User: How can a binder cover exposed hydrophobic side chains while also suiting the charges and backbone groups around them? That is the problem at this site on human Mucin-6 (MUC6).

Target: GHCSLEGGSFVTTFDARPYRFHGTCTYILLQSPQLPEDGALMAVYDKSGVSHSETSLVAVVYLSRQDKIVISQDEVVTNNGEAKWLPYKTRNITVFRQTSTHLQMATSFGLELVVQLRPIFQAYVTVGPQFRGQTRGLCGNFNGDTTDDFTTSMGIAEGTASLFVDSWRAGNCPAALERETDPCS

Starting minibinder: SMKRIRVYIEVEGDPLKIYEAALKIEEIAKELGVEVFVFVREEDGKTVVVILVEGDEEKVKEFVERVREILKELGAKVEVEEEEL

The two are predicted to dock like this:
Amino acid sequence: GHCSLEGGSFVTTFDARPYRFHGTCTYILLQSPQLPEDGALMAVYDKSGVSHSETSLVAVVYLSRQDKIVISQDEVVTNNGEAKWLPYKTRNITVFRQTSTHLQMATSFGLELVVQLRPIFQAYVTVGPQFRGQTRGLCGNFNGDTTDDFTTSMGIAEGTASLFVDSWRAGNCPAALERETDPCS
Amino acid sequence: SMKRIRVYIEVEGDPLKIYEAALKIEEIAKELGVEVFVFVREEDGKTVVVILVEGDEEKVKEFVERVREILKELGAKVEVEEEEL
Repeated sequence: GHCSLEGGSFVTTFDARPYRFHGTCTYILLQSPQLPEDGALMAVYDKSGVSHSETSLVAVVYLSRQDKIVISQDEVVTNNGEAKWLPYKTRNITVFRQTSTHLQMATSFGLELVVQLRPIFQAYVTVGPQFRGQTRGLCGNFNGDTTDDFTTSMGIAEGTASLFVDSWRAGNCPAALERETDPCS
Repeated sequence: SMKRIRVYIEVEGDPLKIYEAALKIEEIAKELGVEVFVFVREEDGKTVVVILVEGDEEKVKEFVERVREILKELGAKVEVEEEEL
């Protein structure tokens, strides 16, 4: 299964349902019982350029009980807030530079993340067949049916992307983000 | 010392009411200078709300106490797990 996060806040789900949204929070991309230690993949969006109605991906976060791996548009990789040299390994995860413009996070549990750093910060999520029918979040439910890919965090299938995306907020929404001046301080 | 910890607060109750309290919970985190995520997860067929907070140990512990009071008022059942970073 493939899910993509491309410029202008475009998303294509594991069931190939395309949509676009405008949001500036952190959102759940993927939750699944196939991810060990309560793992989840999250995406951080912020305003892009000069348009207040345009948003873009600024970071991808893999969160579990022990780890918080952040790959951000400033090309820095951290775990639990500490910058890491690549290749970076944990028990089940390896983060490495695939090319001069792409980073890859490979895992032993069937999740792969490729992040394009330049020219536009984009992300590509791949999951193995064991994830079929067992995913939740902005990447959809991976059940082969696009009509219910907009299932909210409360289990309600919506007809619009905006309600669906809003239900998957995990934090850092506009009021909160505007009070944080610098994530490095 | 400036020990950093991470705490998971798993909350069972009415997830809509708990999730609606997320903005107040996030305001407390900013006030105390700790980082927080509030999100929904499915666990063993149940919908639970997870509040993940990390930062300075003293501030995180204060955060947890204040959030426990909010969750108590909502009638929620709470499990708290601490991890050292």

Reply: All structures and binding outcomes here are computed, not measured. Initially, the binder's second strand lays F37 and F39 over target T26, I28, M42, L63 and A170, while binder glutamates pair with target R65 and K68. Each trial modifies the best design so far, the template.

User: What do L16E, Y19E and L52Y do?

Reply: In the binder's first helix, L16 grazes target M154, while Y19 contacts M154 and R169 and hydrogen-bonds to the S167 and R169 backbones. Third-strand L52 rests on target L63. Predicted affinity is much lower. E16 loses contact and E19 keeps only M154. Y52 hydrogen-bonds to the target backbone at E37, D38 and R65, but bonds to S64 and Q31 disappear elsewhere, suggesting a disturbed fit.

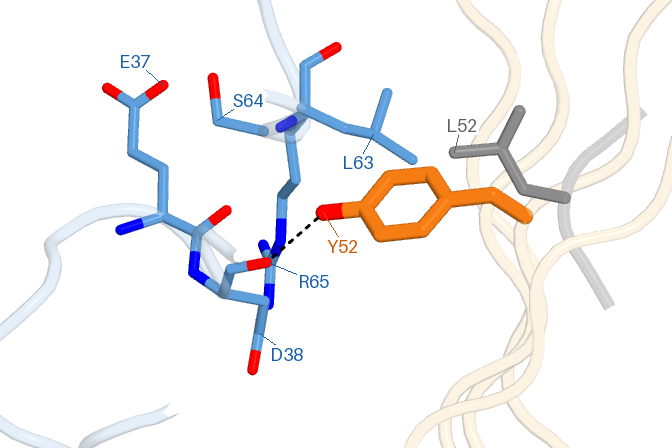
L52Y beside target E37, D38 and L63 to R65, with the old side chain gray, the new orange and the target blue. These views use one predicted model apiece and draw its polar contacts as dashes; the discussion ignores those that don't recur across predictions.

User: And L16E and Y19E with V36I?

Reply: Binder V36, on the second strand, skims target A170. The modelled interaction gets much weaker. I36 only brushes target A170 to N172, and binder F39 and V40 lose packing. Removing Y19's hydrogen bonds may contribute.

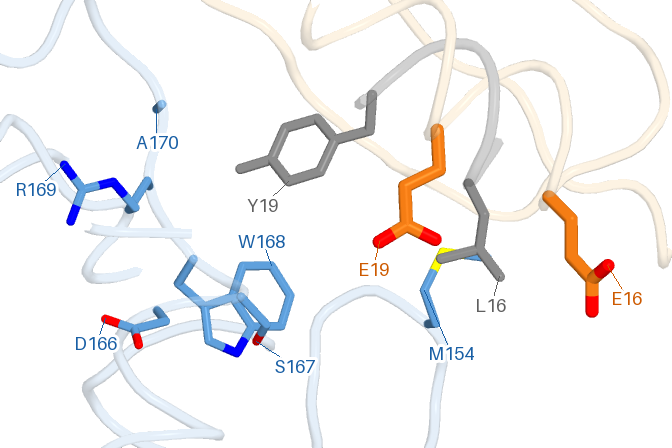
Y19E and L16E near target M154 and D166 to A170.

User: What if F39Y accompanies L16E and Y19E?

Reply: Binder F39 lies against target I28, L63 and A170. Predicted affinity is lower. Y39 exchanges L63 for M42, but its effect cannot be separated from the lost helix contacts.

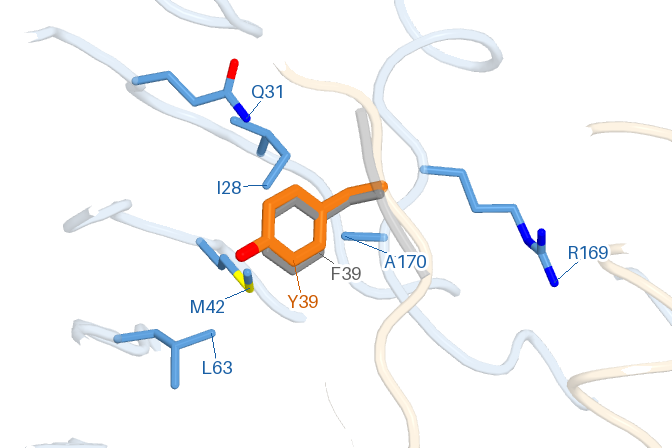
F39Y among target I28, M42, L63 and A170.

User: How about Y8W with L16E and Y19E?

Reply: Binder Y8, on the first strand, contacts target R65 and hydrogen-bonds to the S64 backbone. The modelled interaction gets stronger, and all three mutations enter the template. W8 spreads across target L63, S64 and R65. Since the glutamates also appear in the losing trials, the broader ring is the likely source.

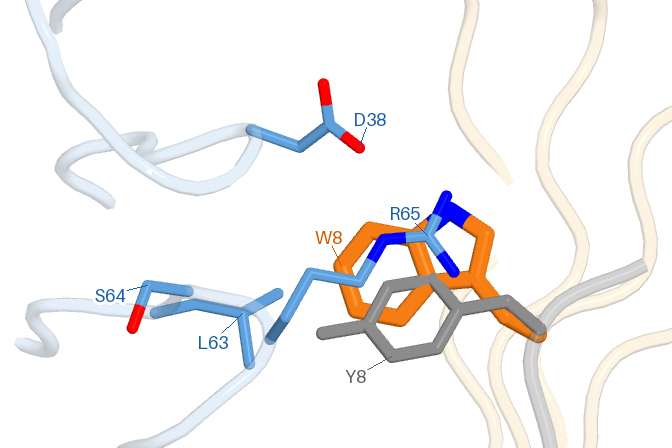
Y8W beside target L63, S64 and R65.

User: What comes of W8Y with L23Y?

Reply: Binder W8 covers target L63 to R65, while helix residue L23 has no lasting contact. Predicted affinity is far lower. Y8 regains its hydrogen bond but leaves L63, and Y23 merely grazes target R169, A176 and R179, probably too little to compensate.

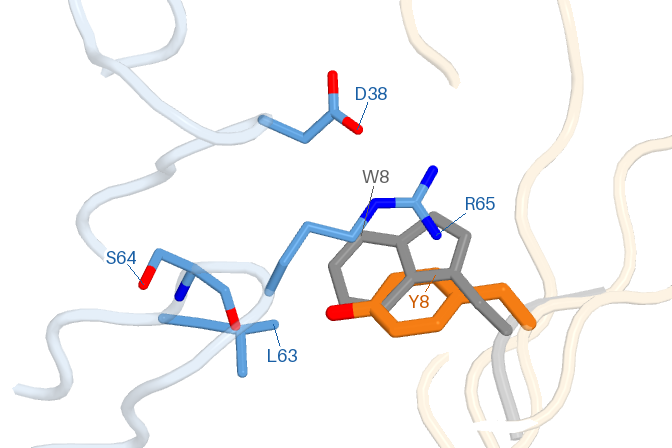
W8Y near target L63, S64 and R65.

User: And W8Y with V50T?

Reply: Unlike W8, the binder's third-strand V50 makes no regular target contact. The modelled interaction becomes far weaker. Y8 keeps only target R65, and binder V40 loses its backbone bond to target Q31. T50 stays off the interface, so its polarity might act through the binder's fold.

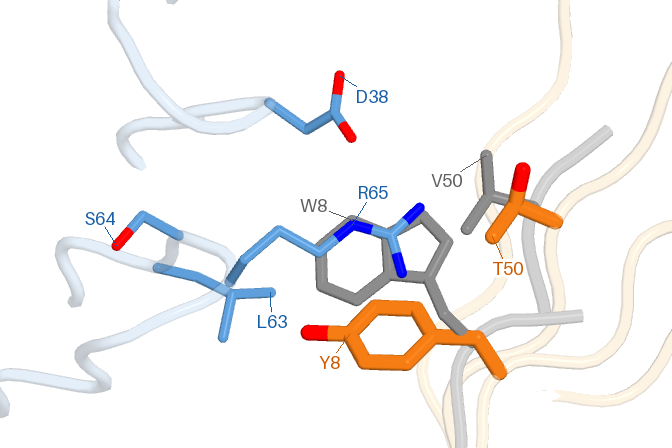
W8Y and V50T, with target D38 and L63 to R65.

User: Suppose W8Y comes with F37L?

Reply: Binder F37 sits on target T26, M42 and A170, and W8 on L63 to R65. This pair gives lower predicted affinity. L37 keeps those partners, so the smaller ring at position 8 may be responsible.

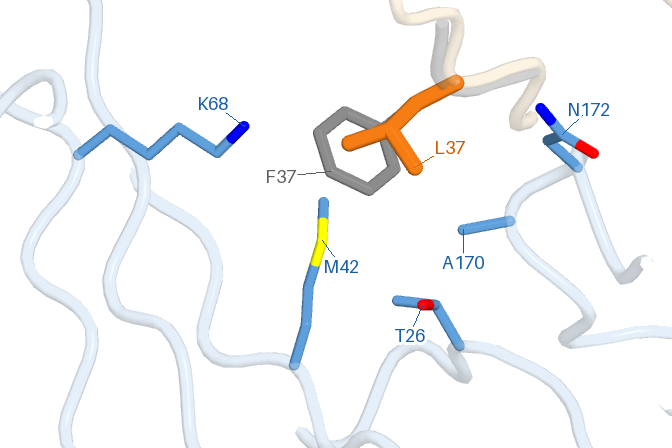
F37L against target T26, M42 and A170.

User: Or W8Y with F37Y?

Reply: Starting from those same contacts, the modelled interaction gets weaker. Y37 also retains its partners, while Y8 again loses target L63. Neither trial isolates position 37.

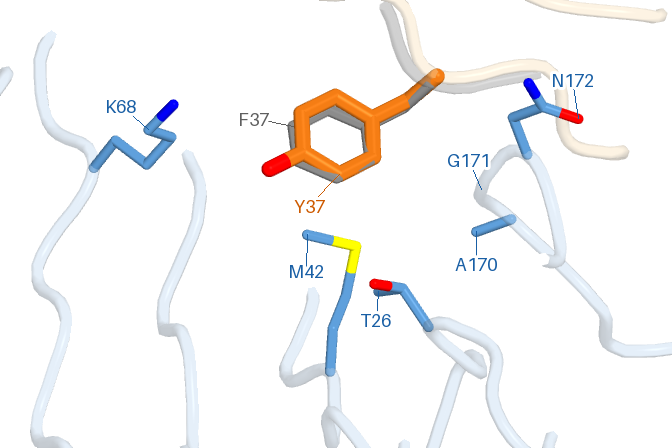
F37Y against target T26, M42 and A170.

User: What about V48T and L52W?

Reply: Both lie on the binder's third strand, where V48 is off the interface and L52 meets target L63. Predicted affinity is higher, and both join the template. W52 and binder F37 now each reach target L63 and K68, although binder E54 loses its salt bridge to K68. T48 has no steady partner, so tryptophan's wider nonpolar face is the likelier explanation.

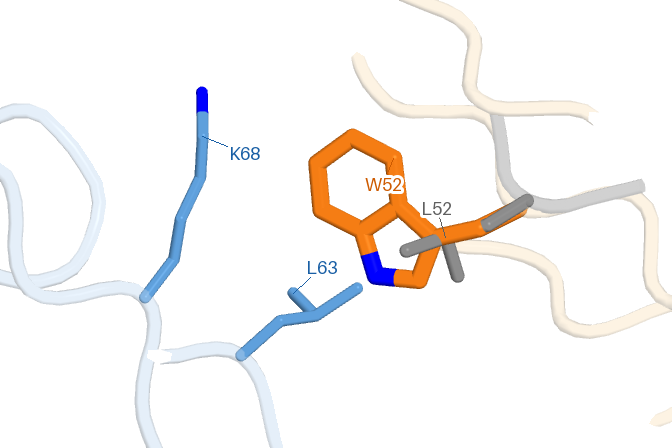
L52W beside target L63 and K68.

User: How do E26Y, K30E, T47L and T48V fare?

Reply: Binder helix residue E26 touches target G171, and third-strand T47 brushes target M154. K30 and T48 lack steady partners. Predicted affinity is essentially unchanged, so the template stays. Y26 hydrogen-bonds to the G171 backbone and L47 settles against M154, but binder E42 loses a salt bridge to target R136, perhaps offsetting them.

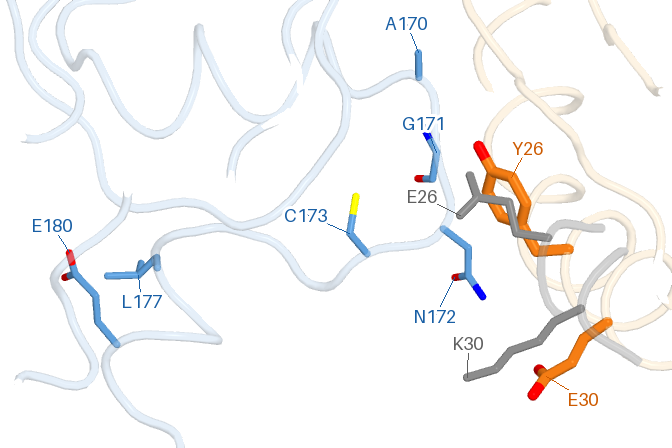
E26Y and K30E near target A170 to C173, L177 and E180.

User: What happens with W8Y, E35D and W52L?

Reply: Both binder tryptophans cover target L63, and second-strand E35 forms a salt bridge with target K68. The modelled interaction gets much weaker. The binder cannot be placed reliably, so no contacts can explain this, though shrinking three interface side chains plausibly removes too much support.

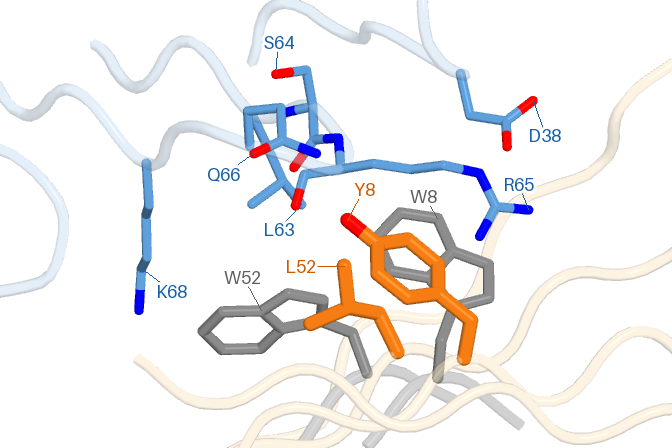
W8Y and W52L, with target L63 to Q66 and K68.

User: And E19A, E26Y, F39Y and V40F?

Reply: Binder E19 grazes target M154, E26 meets G171, and F39 covers I28, L63 and A170. Binder V40 touches target S153 and bonds through its backbone to Q31. The modelled interaction holds about level, leaving the template unchanged. F40 adds target M154, Y26 adds N172 and Y39 trades L63 for M42. However, A19 loses contact and binder F37 leaves target T26, possibly cancelling the gains.

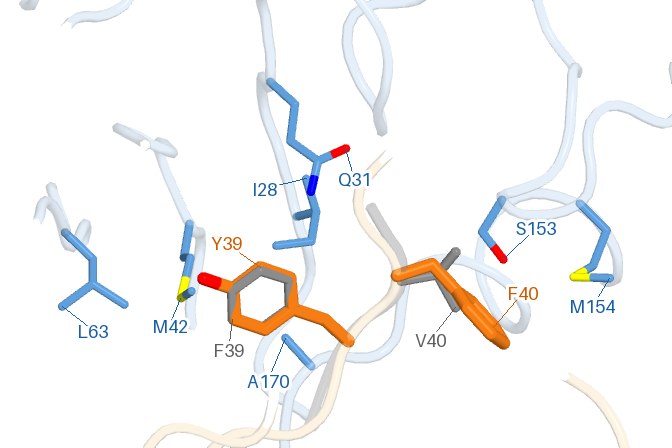
F39Y and V40F among target I28, Q31, M42, S153 and M154.

User: What of E26Y, F39Y, V40I and T47L?

Reply: The first three start from the contacts just described, and binder T47 skims target M154. Predicted affinity is slightly higher, and all four enter the template. Binder I40, L47 and E16 gather around M154, Y26 bonds to the target's G171 backbone, and Y39 reaches target M42. Enclosing the methionine may help, but no mutation earns individual credit.

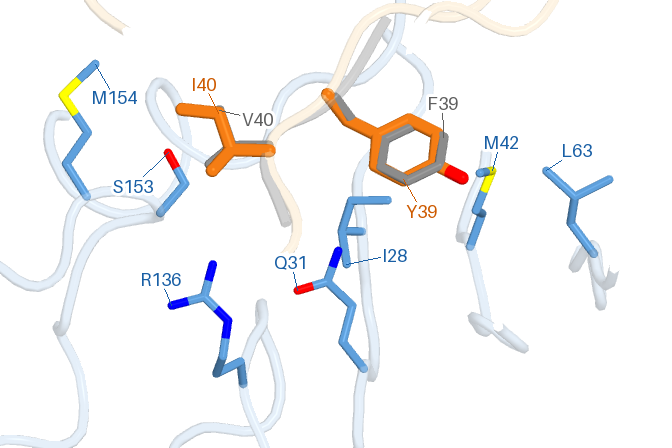
F39Y and V40I among target I28, Q31, M42, S153 and M154.

User: What does E16W do?

Reply: Binder E16 leans on target M154. Predicted affinity stays about the same, and the template keeps E16. W16 touches that same methionine, so its bulk apparently adds little.

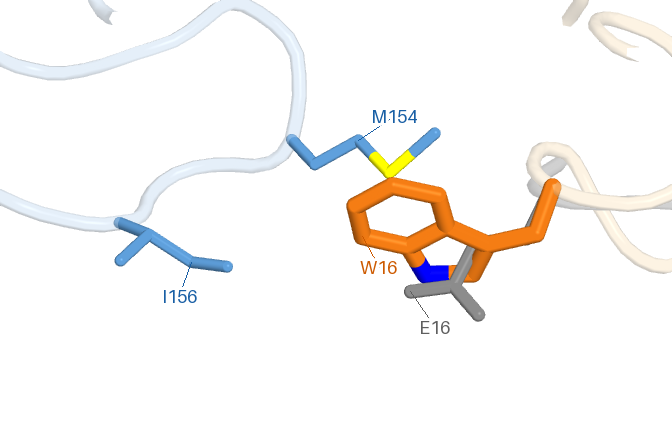
E16W near target M154 and I156.

User: Which design is best overall, and what does this target want?

Reply: The best carries Y8W, L16E, Y19E, E26Y, F39Y, V40I, T47L, V48T and L52W, with far higher predicted affinity than the start.

Its sequence: SMKRIRVWIEVEGDPEKIEEAALKIYEIAKELGVEVFVYIREEDGKLTVVIWVEGDEEKVKEFVERVREILKELGAKVEVEEEEL

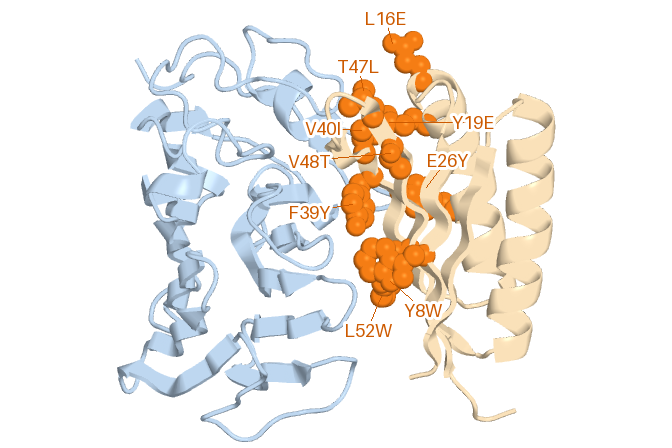
The final complex, with the target pale blue, the binder pale orange and the mutated side chains as orange spheres.

The predictions favor tryptophans at binder positions 8 and 52, covering target L63 and reaching R65 and K68, with acidic partners for those charges at binder 10, 35 and 81. The second strand carries the center, with aromatic rings at 37 and 39 and backbone hydrogen bonds at 38 and 40. Aliphatic side chains at 40 and 47 and tyrosines at 26 and 39 are modestly favored as a group.

The predictions argue against returning position 8 to tyrosine and, less firmly, against tyrosine at 52, though neither is tested alone. Extra hydrogen bonds or bulk do not by themselves ensure a stronger modelled interaction.